# Tuning a nanobody against a bacterial GIY-YIG domain protein

The nanobody covers a patch of a bacterial GIY-YIG domain-containing protein where strands, loops and helices meet. Aromatic and aliphatic side chains lie there among charged ones, many of them acidic. All structures and outcomes described here are a model's predictions, unverified by measurement.

Target sequence: MNIKNREKEIEEIVNGVFKIIDKDNIDEIKYDVISRGCPHEPKGLPKNKMGIYMFIYGDRFLKIGRVGNKSNARFVSQHYNPNSSKSNLAKSILKDEDMKDFNLDEKSVGKWIKDECFRIDILVDDSLGIRALSVIESILQYKYKPIYEGFKSQR

Starting nanobody: QVKLQQSGGGLVQPGGSLRLSCAASESILSYGMTGWYRQAPGNQRELVATISPFGRIDYADSVKGRFTISRDNAKNTVYLQMNNLEPGDTAVYYCNLKILSARGRVYDYWGQGTQVTVSS

Co-folded model of the target and the binder:
Amino acid sequence: MNIKNREKEIEEIVNGVFKIIDKDNIDEIKYDVISRGCPHEPKGLPKNKMGIYMFIYGDRFLKIGRVGNKSNARFVSQHYNPNSSKSNLAKSILKDEDMKDFNLDEKSVGKWIKDECFRIDILVDDSLGIRALSVIESILQYKYKPIYEGFKSQR
Amino acid sequence: QVKLQQSGGGLVQPGGSLRLSCAASESILSYGMTGWYRQAPGNQRELVATISPFGRIDYADSVKGRFTISRDNAKNTVYLQMNNLEPGDTAVYYCNLKILSARGRVYDYWGQGTQVTVSS
Repeated sequence: MNIKNREKEIEEIVNGVFKIIDKDNIDEIKYDVISRGCPHEPKGLPKNKMGIYMFIYGDRFLKIGRVGNKSNARFVSQHYNPNSSKSNLAKSILKDEDMKDFNLDEKSVGKWIKDECFRIDILVDDSLGIRALSVIESILQYKYKPIYEGFKSQR
Repeated sequence: QVKLQQSGGGLVQPGGSLRLSCAASESILSYGMTGWYRQAPGNQRELVATISPFGRIDYADSVKGRFTISRDNAKNTVYLQMNNLEPGDTAVYYCNLKILSARGRVYDYWGQGTQVTVSS
């Protein structure tokens, strides 16, 4: 597992989108690719930031998503508690029949995610705008094909 | 096809030490949960130790402080160092690898088993 290669790939994607976007002051828009590690503790969104979060187990992306600056609960907590929202990582893991061998339940899955998944965040200034962030997220979804965030489940 | 080849068991006196080895046929140990299990006659197979893809290690309470799991990714091998062995450690020891595939399936591989006997 080469996390530094993943970080470089992600930076290249973000920089590539920045070169395509025709937006005033694009050179002043800052971003950070942050490896939270494994084990990890999530951290809240800084003021005036948007985020993309990525969860990795072994060599596989489990979930990739984005949040605007008003969605801190989704960024910091919802994915670790299966009952916190309609769609989150913890719930997806518990519903996955192929994950039954891990013997996870509602009480253990949140800790398992923190202890066993590597987390990478991308923090971007709000001034980029949510549409551009969604482009970055979509490219990451396409490239890494996360198990729980790919194409719609009715497919 | 992944194969797990075990070695290193045998007969030892109480208080002695053994080192078990489990070599995978492919460079895959960092892609999944690797562990050691053991089964004494008449008992269920029980977990002894695990090492996760990113290096988190867990031990059963009965072996903490005496057993050490380690992984050498360059040699594609996981080890179990067993110190201060007791007659209750007598069992067949199995290495195990659980890998999450690109399609989200869990593949579960087992070694052939290695007898460890601690005779008093």

Residues are numbered sequentially along each chain, not by an antibody scheme. In the starting design, CDR2 reaches the target's Y57, D115, E116 and F118, CDR1 rests against its D59, and CDR3 meets its R60 and D98. Each candidate is built on and compared with the reference, the best design so far.

## 1. S101A

The S101A variant is predicted to be about as able to bind the target as the reference. Serine and alanine at this CDR3 position both merely graze the target's R60 and I147, so the hydroxyl seems to contribute little. Nearby, the binder's L100 trades packing against target R60 for M99, and its F54 loses target M1. The starting design remains the reference.

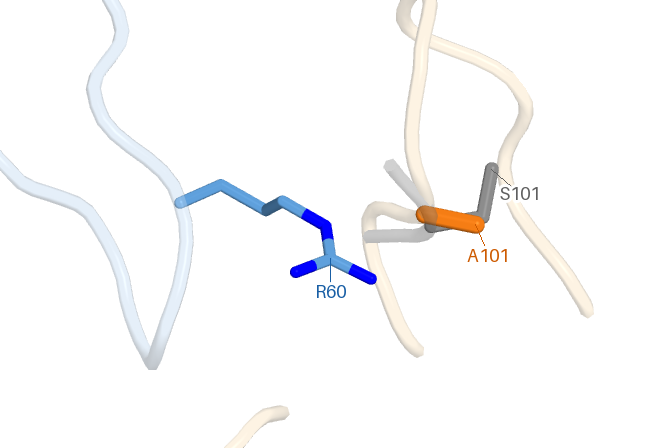
S101A beside target R60, with the old side chain in gray, the new one in orange and target residues in blue. Throughout, dashed lines are the polar contacts of just the one model drawn; the description keeps to bonds found in a majority of the models.

## 2. S30G/F54Y

The model classes S30G/F54Y as affinity-reducing. In the reference, S30 of CDR1 only brushes the target, while F54 of CDR2 nestles among the target's M1, C38, I56, Y57, G58 and F118. The candidate cannot be placed reliably. An added hydroxyl may suit that largely nonpolar site poorly, and glycine may loosen CDR1, but their effects cannot be separated. Neither substitution is kept.

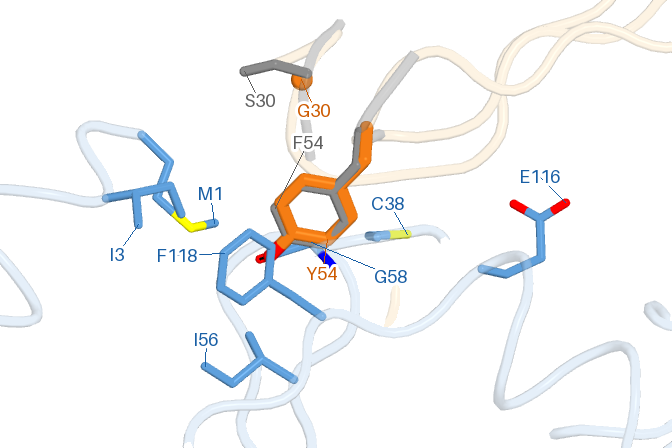
S30G/F54Y with target residues including M1, C38, I56 and F118.

## 3. F54K

The F54K variant is predicted to bind less avidly than the reference. Lysine puts a flexible, charged chain where the phenyl ring meets the target's C38, I56 and F118, and no trustworthy binding orientation emerges. Together with the previous candidate, this suggests that the site prefers a nonpolar ring. F54 stays.

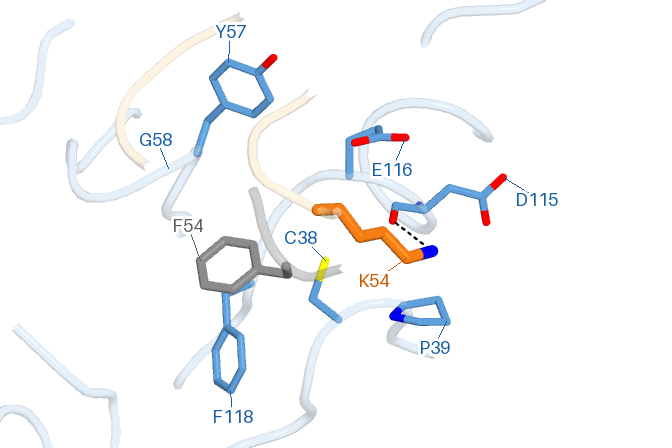
F54K with target residues including C38, Y57, E116 and F118.

## 4. M33L/I99Y

With M33L/I99Y, the complex is predicted to form far more readily. In CDR3, I99 has no lasting contact, whereas Y99 hydrogen-bonds to the target's D59 and R60. Tyrosine offers longer reach and a hydroxyl that can both donate and accept hydrogen bonds, which suits this polar pair.

In CDR1, M33 only skims target Y57 and E116, while L33 settles against the hydrophobic ring of target F102. The binder's F54 loses target M1, and its R105 loses target D98. This candidate alone cannot apportion the gain, and both substitutions pass into the new reference.

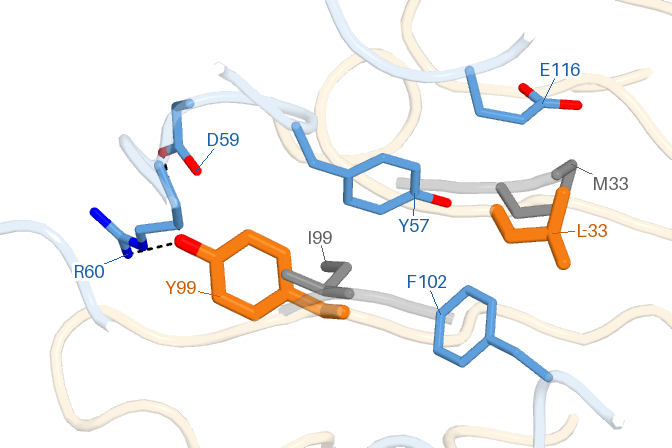
M33L/I99Y with target Y57, D59, R60, F102 and E116.

## 5. R103G

In this model, R103G appears to make the nanobody better at binding. Neither residue at this CDR3 position holds a steady contact with the target, so contacts do not explain the gain. Glycine may let the loop bend more comfortably, or removing the charge may help. The candidate becomes the reference.

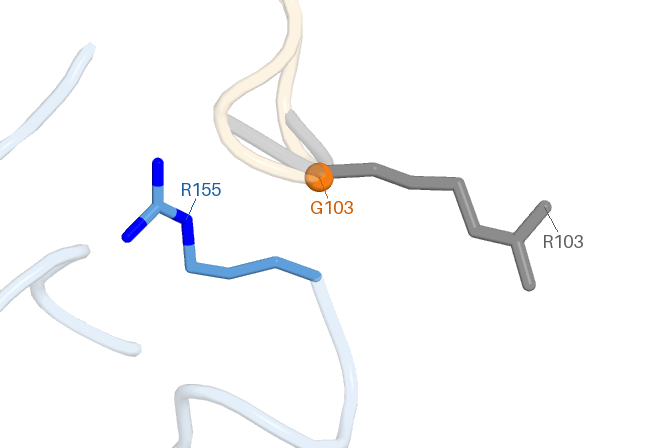
R103G with target R155.

## 6. A102S

Swapped into the reference, A102S is expected to impair binding. A102 in CDR3 lies at the fringe of the target's R60, and serine presses against it more closely. Added contact need not be favorable: the hydroxyl may give up water without gaining a hydrogen bond in return. A102 is retained.

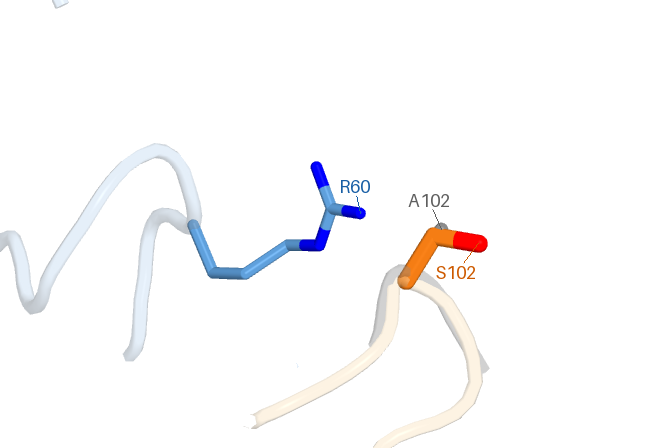
A102S with target R60.

## 7. S101G

S101G is predicted to leave the nanobody about as able to bind as before. Glycine, like serine, makes only glancing contact with the target's R60 and I147. As with alanine, this suggests that the side chain does little at this point in CDR3. The reference is unchanged.

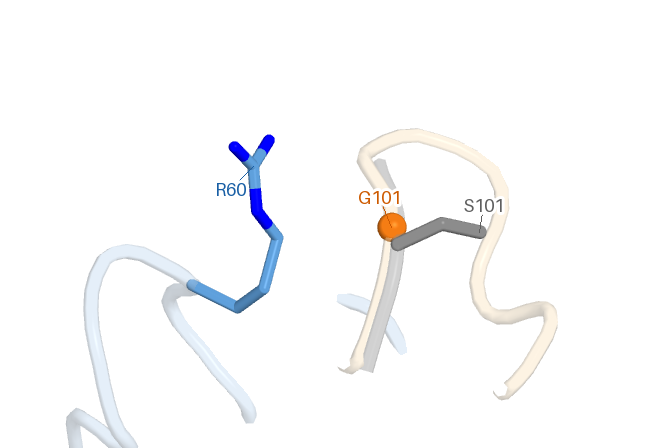
S101G with target R60.

## 8. Y99V/G103R

The computed classification of Y99V/G103R is strongly affinity-reducing. Short, nonpolar valine loses the tyrosine's hydrogen bonds to target D59 and R60, and the binder's V106 loses a backbone hydrogen bond to target D98. The restored R103 again finds no stable partner. Both CDR3 substitutions may contribute, since one removes polar contacts and the other undoes an earlier gain. Neither is carried forward.

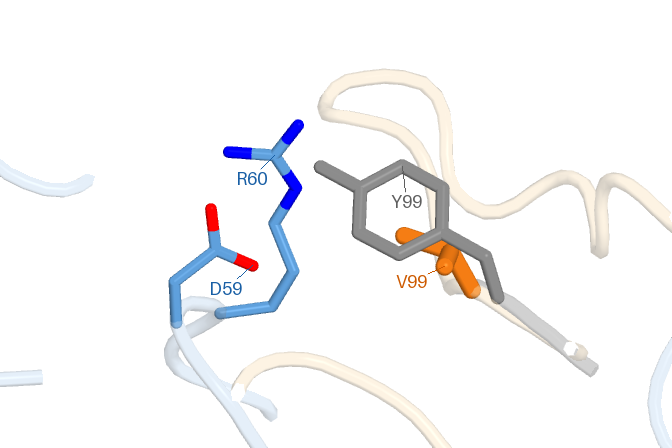
Y99V with target D59 and R60.

## 9. L100I

The L100I variant is expected to bind more avidly than the reference. Both isomers lie against the target's R60 and form a backbone hydrogen bond with it. Isoleucine gives up target I147 for Y57 and M99, and the binder's F54 gains contact with target G58. Branching nearer the backbone seems to fit this CDR3 residue better to the nonpolar surfaces beside it. I100 enters the reference.

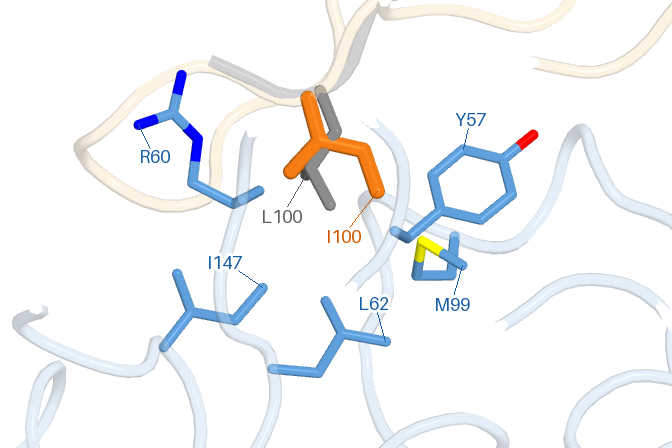
L100I with target Y57, R60, L62, M99 and I147.

## 10. V106T

After V106T, the modelled complex forms far less readily. V106 in CDR3 rests against the target's D98 and F102. Threonine, similar in size but polar, keeps D98 and hydrogen-bonds to its backbone, yet loses F102. The binder's Y99 also loses its hydrogen bond and packing with target D59. The new bond apparently cannot repay these losses, and V106 stays.

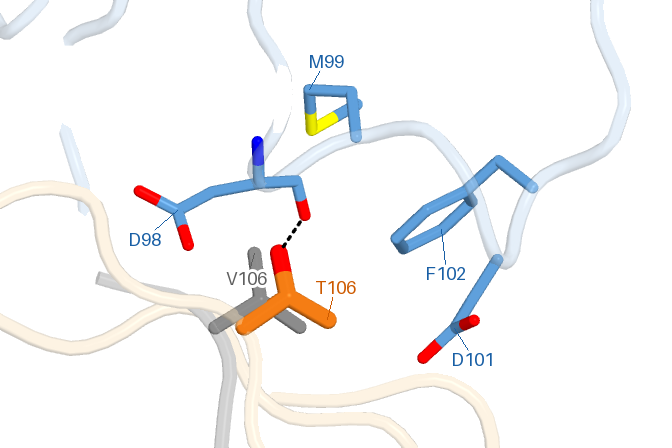
V106T with target D98, M99, D101 and F102.

## 11. S101A

On the current reference, S101A appears in the model to leave binding no better or worse. S101 now makes a backbone hydrogen bond to target R60, which fades to a faint contact with alanine, while the binder's Y31 picks up target G58. These shifts may offset each other or simply matter little. The reference keeps serine.

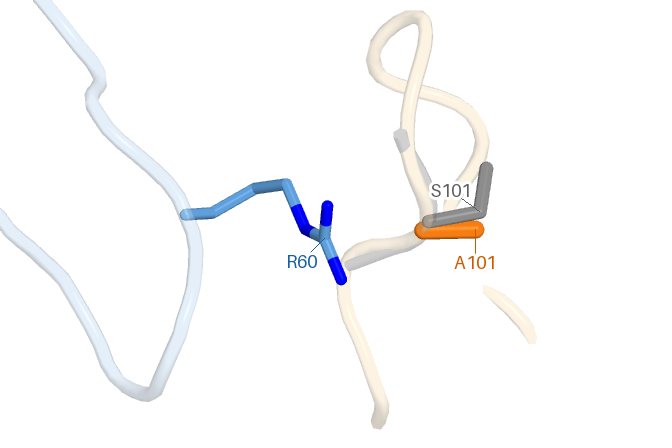
S101A with target R60.

## 12. G32P

Introducing G32P is predicted to impair binding severely. G32 in CDR1 hardly meets the target's Y57, yet the proline variant has no dependable placement on the target. Proline restricts backbone angles and adds bulk, so it may distort the stretch carrying the binder's Y31 and L33. Glycine is kept.

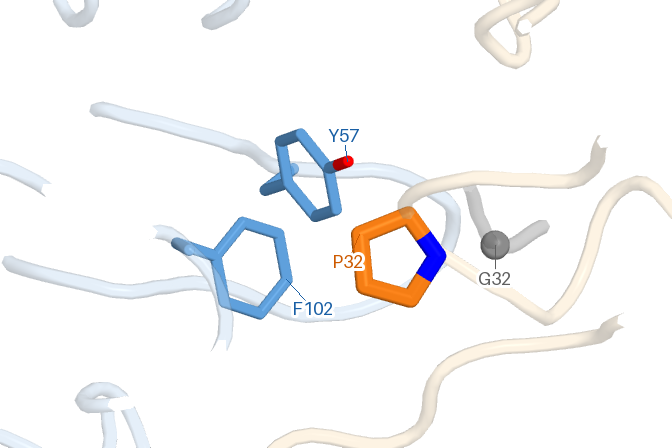
G32P laid onto the reference's pose, with target Y57 and F102.

## 13. S52L

The S52L variant is predicted to be far less able to bind. S52 in CDR2 hydrogen-bonds to the target's E116, whereas with leucine the model finds no convincing complex. Leucine cannot supply that bond and probably crowds a carboxylate with nonpolar bulk. S52 remains.

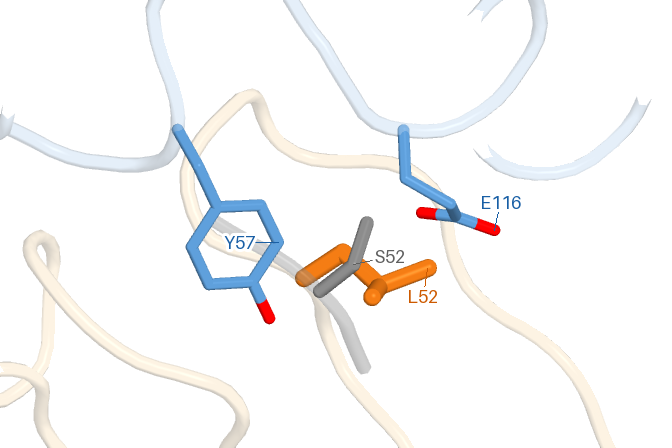
S52L with target Y57 and E116.

## 14. V106I

The model classes V106I as strongly affinity-reducing. Isoleucine keeps the target's D98 and F102 and also reaches M99. However, the binder's I100 loses target M99, its Y99 stops packing against target D59, and its F54 loses target G58. The extra carbon seems to displace useful neighbors. Given the threonine result too, this position appears to need both valine's size and its nonpolar character, and V106 is retained.

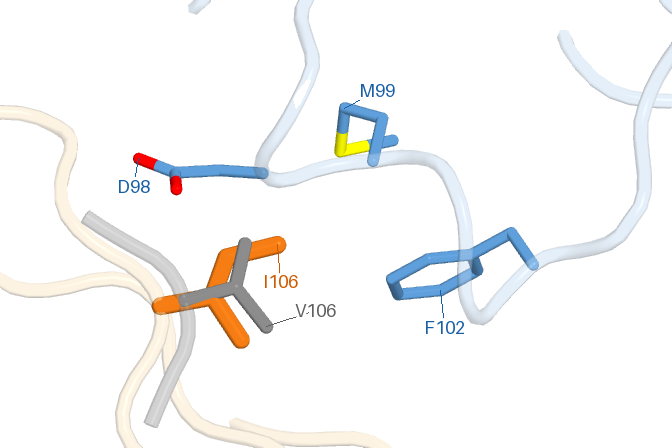
V106I with target D98, M99 and F102.

## 15. Y99I

The Y99I variant is expected to bind far less avidly than the reference. Restoring the original isoleucine removes the hydrogen bonds to target D59 and R60 and the packing against D59, and the binder's L33 loses target F102. This single reversion isolates the tyrosine as a major contributor, though the separate value of L33 remains unknown. Y99 stays.

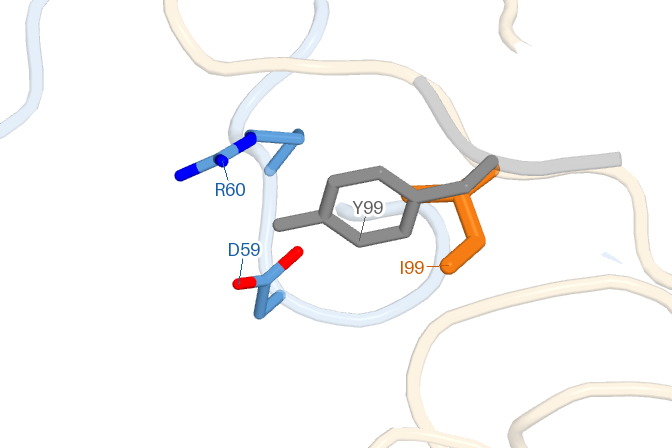
Y99I with target D59 and R60.

## The resulting design

The best design is candidate 9, which carries M33L/I99Y/L100I/R103G. It is predicted to bind far better than the starting nanobody, with moderate confidence in the modelled interface.

Final sequence: QVKLQQSGGGLVQPGGSLRLSCAASESILSYGLTGWYRQAPGNQRELVATISPFGRIDYADSVKGRFTISRDNAKNTVYLQMNNLEPGDTAVYYCNLKYISAGGRVYDYWGQGTQVTVSS

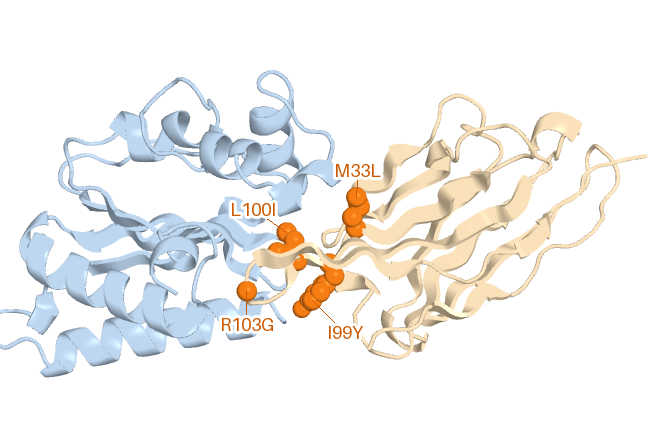
The final complex, with the target in pale blue, the binder in pale orange and the side chains that differ from the start as orange spheres.

## What this target wants from a binder

In CDR3, the predictions favor tyrosine at 99 to hydrogen-bond with target D59 and R60, isoleucine at 100 against target Y57, R60 and M99, and valine at 106 against target D98 and F102. Glycine is preferred to arginine at 103, while 101 accepts serine, alanine or glycine.

In CDR2, they favor a nonpolar ring at 54 and a small hydrogen-bonding residue at 52, facing target E116. The binder's R56 forms salt bridges with target D115 and E116, and its L33 in CDR1 meets target F102, though neither is tested alone.

The predictions argue against charge at 54, hydrophobic bulk at 52, proline at 32, aliphatic residues at 99, serine at 102, and added polarity or size at 106.